The starting design is a helical minibinder of 91 residues that rests mainly against the loops of its target, a DUF3347 domain-containing protein from Pedobacter.

Target sequence: MKNLFKFWTVHVLVLIVAGSVSAQEKAAAVNPLQAYYEVKDALISSNASVAGTKATALINAIKANEKTNASKVLRDKILFDAEHIAESKDIEHQRDHFTSLSTDFYALVKAVKLNDKPVYYAYCPMKKSYWLSEGEAIKNPYYGNKMLTCGKVAEVLK

Starting design: MSELEELFRSEGLSEAILDVLFVIRSRIEQREAQGEDSPEEEEKDERMFRYIKHMIESGGAEKILKMMETSDPDEFFRSMQEEGDEYIESQ

Folding the sequences together gives this model.
Amino acid sequence: MKNLFKFWTVHVLVLIVAGSVSAQEKAAAVNPLQAYYEVKDALISSNASVAGTKATALINAIKANEKTNASKVLRDKILFDAEHIAESKDIEHQRDHFTSLSTDFYALVKAVKLNDKPVYYAYCPMKKSYWLSEGEAIKNPYYGNKMLTCGKVAEVLK
Amino acid sequence: MSELEELFRSEGLSEAILDVLFVIRSRIEQREAQGEDSPEEEEKDERMFRYIKHMIESGGAEKILKMMETSDPDEFFRSMQEEGDEYIESQ
């Protein structure tokens, strides 16, 4: 009788740990479009450290979302640029990779309909580069506060 | 209506010149939002707008496009204000 109760107590502790792992896996399944917007917002704020952290989250969100497998070419190109953003502490290097990341990600969003709300495809004439936004307000990720409102909406994906 | 808005409504603007005007407007809006506007800065802006109008009308706008392509935003905006000052002083 005493040995059975001790055995039972150890099993309860193991179950608690297993439950924690399951909750973390659920929290890691983030929408790739939302993860992209967080990289963009970090670049708007000129925060290279946060941009790197958010690019890691974008990588994980893309790998976890089966819709992104519809084009391996686009997926691999997006992952390449996101990895370079994640590994860098240089805001200019991150912004350079963000140019091609944004073009390829927009193509993927269109191809597999990743969005359930409108996506605003903005263009910066100074950088000659695009980005995706949740809304029509211009907040420039390539220059941040140096040219925060520099851009125009080139296309809206409904 | 500001002189910048009148430039946006000018006849015969190329898309490239419209892009220049968007960049300039963005810099002015940022200066205003940061509380860095002044009568002196506004006067430099007006001189710059007169220069831009002259360059559009004289067929010389390619110089401005090249300045935008070869400069960062701070350098471009200050160079444009300097061109405006020089243009007015030459009148």

All structures and binding outcomes here are predictions, with no measurements behind them.

Helix 2 of the binder supplies most of the interface. Its D19 pairs with the target's K152, V23 lies against M126 and M147, S26 and E29 hydrogen-bond to T149, and R27 and Q30 reach the loop from N145 to M147. Further along the binder, M68 and P73 meet M126, and E69 pairs with K128. Throughout, residues numbered above 120 are the target's, and the rest are the binder's.

The first round, T70I in the loop between helices 4 and 5, is expected to enhance affinity and becomes the current lead. The threonine has no lasting contact, and the isoleucine only grazes M126. The benefit may be indirect: V23 and M68 settle against P125, and D72 gains a salt bridge to K146 while E69 loses its own to K128.

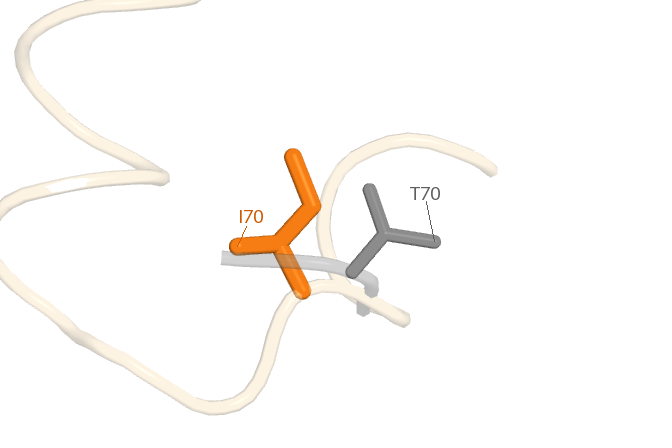
T70I, with the old side chain in gray and the new in orange; target residues are blue in close-ups, but none is near enough to appear here. The close-ups each come from a single predicted structure, whose polar contacts are dashed; the text goes by what most predictions agree on, which may be fewer bonds.

With D74W in helix 5, the design is predicted to bind far worse, and the aspartate stays. D74 forms a salt bridge with K146, whereas the tryptophan variant cannot be placed reliably on the target. Lost charge pairing, added bulk or both could be responsible.

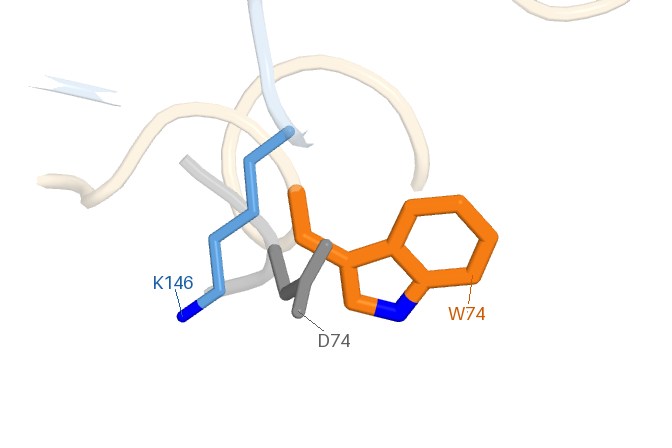
D74W with the target's K146.

The loop mutation S71K leaves predicted binding about the same and is not kept. The serine makes a backbone hydrogen bond to Y143, while the lysine merely brushes Y143 and M126, and V23 slips off P125. These losses apparently cost little.

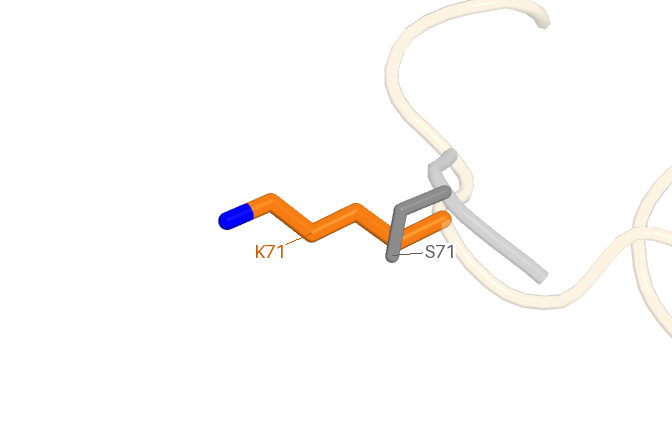
S71K, with no target residue close enough to draw.

At the same position, S71D outperforms the current lead in silico and is carried forward. Aspartate keeps the backbone hydrogen bond to Y143, bonds to it through the side chain as well, and forms a salt bridge with K127, which neither serine nor lysine can do. That plausibly outweighs the loss of the E15 bridge to K152 and of V23's contact with P125.

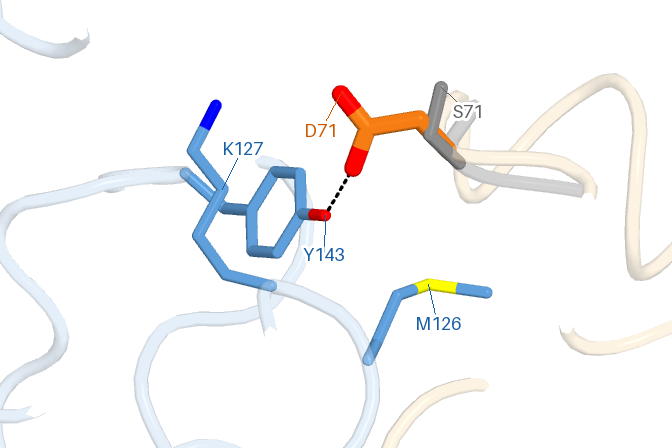
S71D with the target's M126, K127 and Y143.

E89A, in helix 5, makes no appreciable difference to expected affinity and is set aside. Neither glutamate nor alanine engages the target steadily from here.

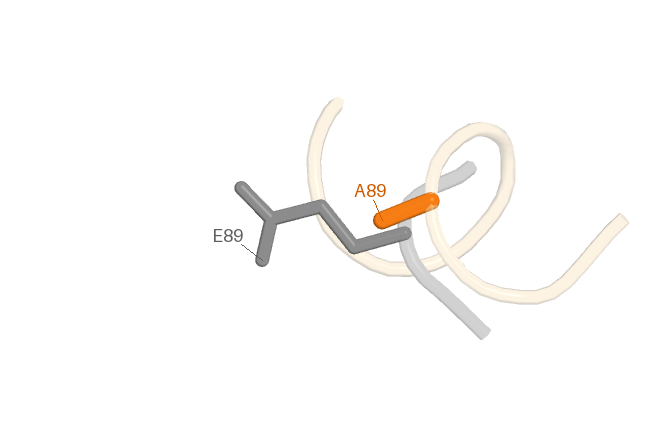
E89A, with no target residue within drawing range.

The next round, R27E in helix 2, is expected to reduce affinity sharply and is discarded. Arginine lies against M147, and with glutamate no dependable binding pose emerges. A shorter, acidic side chain is probably a poor neighbour for the nonpolar methionine, even with the target's K146 nearby.

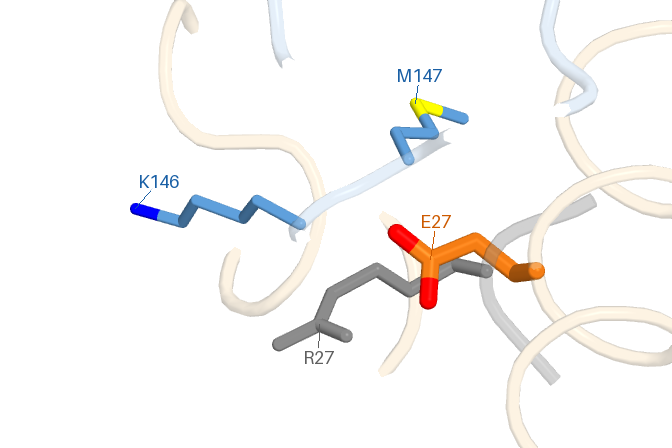
R27E with the target's K146 and M147.

D72F underperforms in silico, so the current lead stands. This loop aspartate pairs with K146, and phenylalanine trades that salt bridge for a glancing touch on M126. Together with D74W, the result suggests that K146 favors acidic partners in this stretch of the binder.

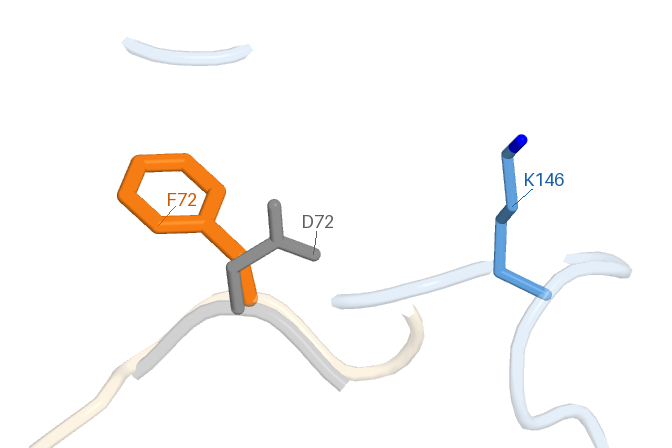
D72F with the target's K146.

The F22I variant, altered in helix 2, is expected to be a stronger binder and takes over as the current lead. Phenylalanine covers P125, C150 and G151; isoleucine keeps these and reaches K152 too. E15 regains its bridge to K152 and S26 closes against T149, although D71 loses its bonds to K127 and Y143. The smaller, branched side chain may let the helix seat more snugly.

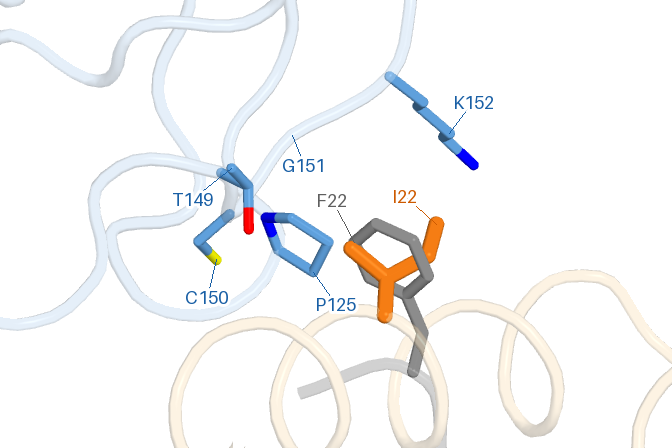
F22I with the target's P125, T149, C150, G151 and K152.

R27Y is predicted to bind better and is adopted. Arginine at this stage both touches M147 and hydrogen-bonds to the backbone of K146, while tyrosine retains only the M147 contact. The contacts alone do not explain the gain, but aromatic rings generally pack well against methionine. A preference for broad nonpolar surface would also fit glutamate's poor showing.

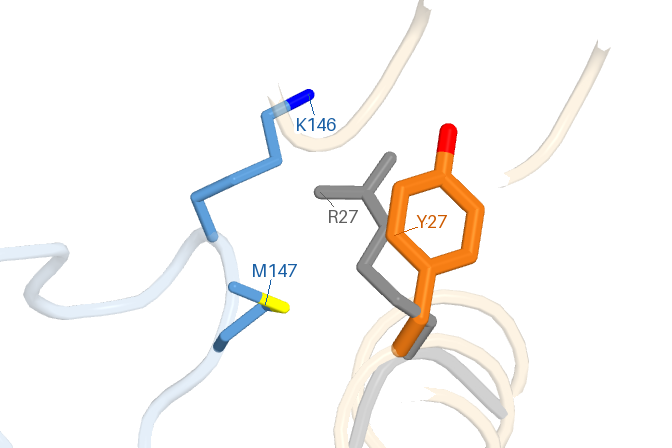
R27Y with the target's K146 and M147.

With S26A, expected affinity is essentially unchanged, and serine is retained. Alanine gives up hydrogen bonds to T149 and to the backbone of M147, T149 and C150, yet still nestles against those residues. Either the hydroxyl contributes little, or packing gained by I22 on P125 and by P73 on M126 compensates.

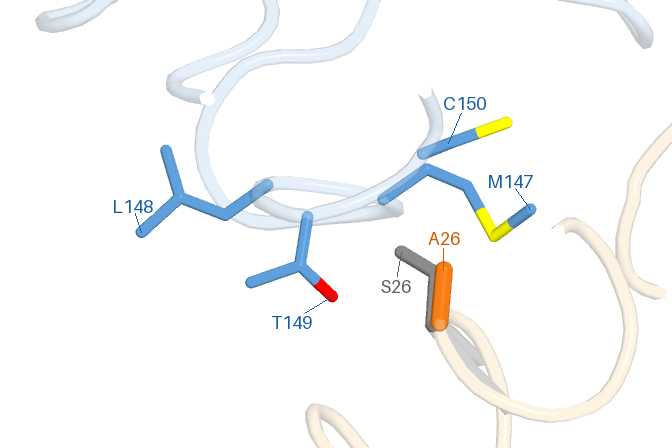
S26A with the target's M147, L148, T149 and C150.

Q30G, further along helix 2, is expected to enhance affinity and joins the current lead. Glutamine leans on N145 and K146, which glycine hardly reaches. S26 now fits against M147 and P73 against M126, while V23 leaves M147 and S26 loses its hydrogen bonds to the backbone of M147 and T149. Glycine usually destabilizes a helix, so the cause is unclear; removing the side chain may let neighbouring residues settle differently.

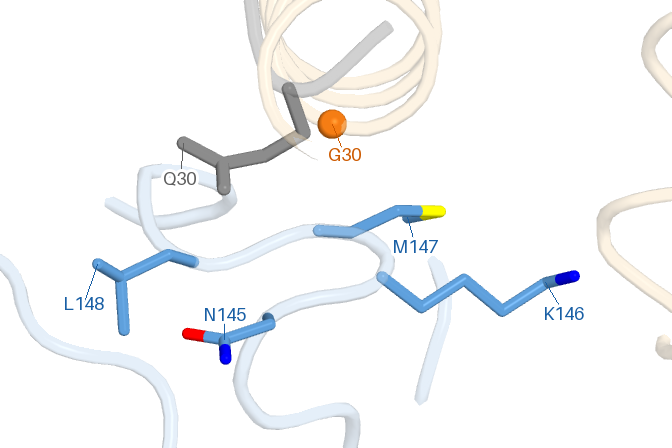
Q30G with the target's N145, K146, M147 and L148.

The design carrying S26F is expected to be a much weaker binder and is dropped. Serine sits against M147, T149 and C150, and phenylalanine loses M147. Although D71 recovers its backbone bond to Y143, I22 comes away from C150, G151 and K152. Since alanine is tolerated here, the likely problem is size, with the ring propping the helix off the target.

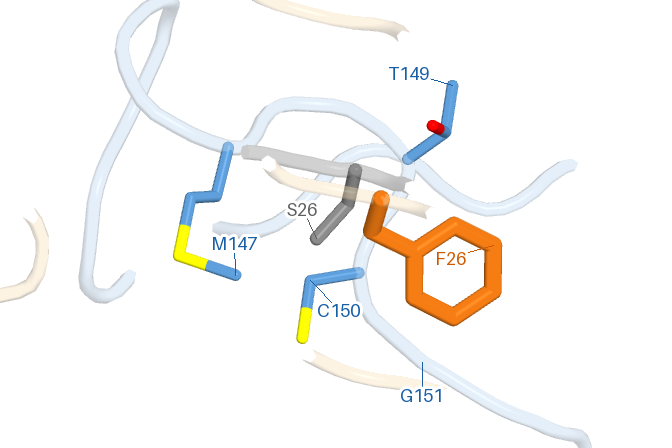
S26F with the target's M147, T149, C150 and G151.

I24V performs on a par with the current lead in silico and is not taken up. Although it belongs to helix 2, this position makes no sustained target contact with either side chain.

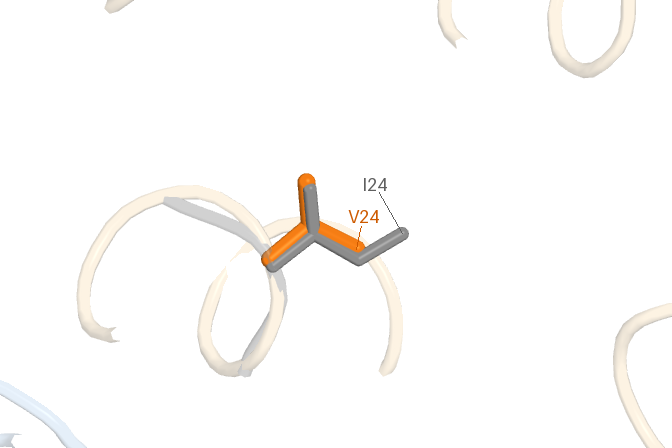
I24V, with no target residue near enough to show.

Predicted binding holds about level with E29Q, so glutamate remains. Both side chains hydrogen-bond to T149, which suggests that this contact does not need a charge.

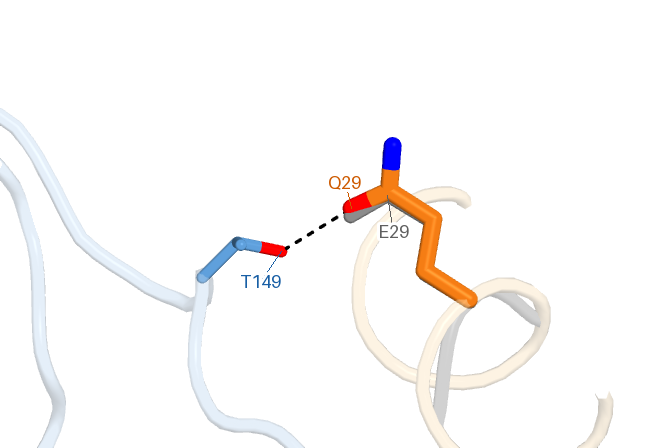
E29Q with the target's T149.

D19E is predicted to bind about as well as the current lead and is left out. Both acids touch P125 and form a salt bridge with K152. The longer glutamate also lies along K152, as I22 loses that contact. V23 gains M147 and M68 gains M126, with no evident net benefit.

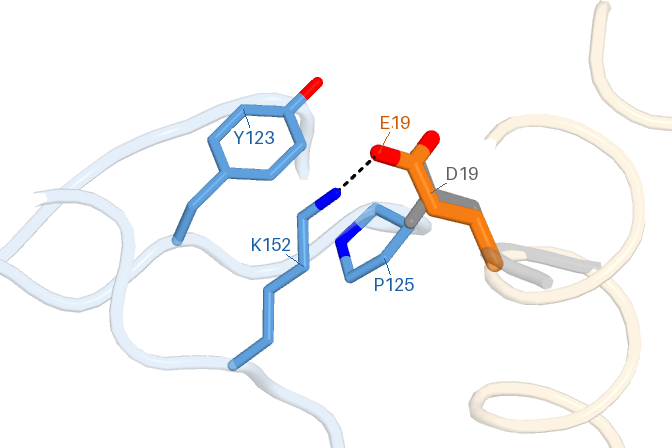
D19E with the target's Y123, P125 and K152.

The best design overall combines F22I, R27Y, Q30G, T70I and S71D. It is predicted to bind far better than the start, and its interface is modelled with confidence.

Final design: MSELEELFRSEGLSEAILDVLIVIRSYIEGREAQGEDSPEEEEKDERMFRYIKHMIESGGAEKILKMMEIDDPDEFFRSMQEEGDEYIESQ

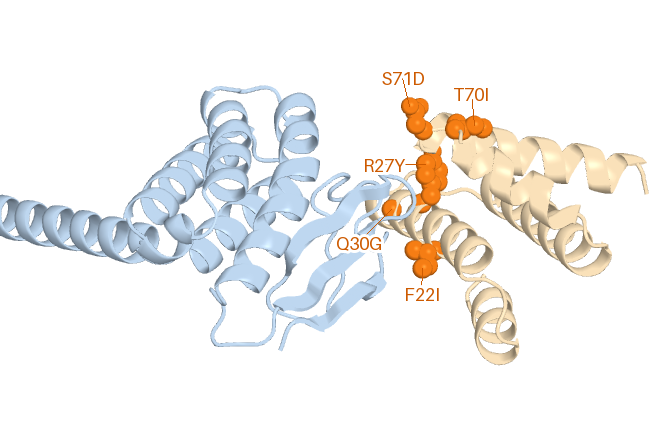
The whole final complex, with the target in pale blue, the binder in pale orange and the side chains that differ from the start as orange spheres.

For this target, the predictions favor a helix fitted closely against P125, M126 and the stretch from M147 to K152. On the binder, that means medium-sized aliphatic side chains at I22 and V23, a small serine or alanine at 26, and tyrosine at 27 against M147. Position 29 takes a charged or neutral hydrogen-bonding partner for T149, and glycine is preferred to glutamine at 30. M68, P73 and F76 complete the nonpolar cover around P125 and M126.

Around that core, the predictions favor acids facing the target's lysines: E15 and either acid at 19 for K152, and aspartates at 72 and 74 for K146. I70 and D71 also help when introduced, though they, like D72, hold no steady contact in the final model. The changes to avoid are bulk at 26, glutamate at 27, and large aromatics in place of D72 or D74.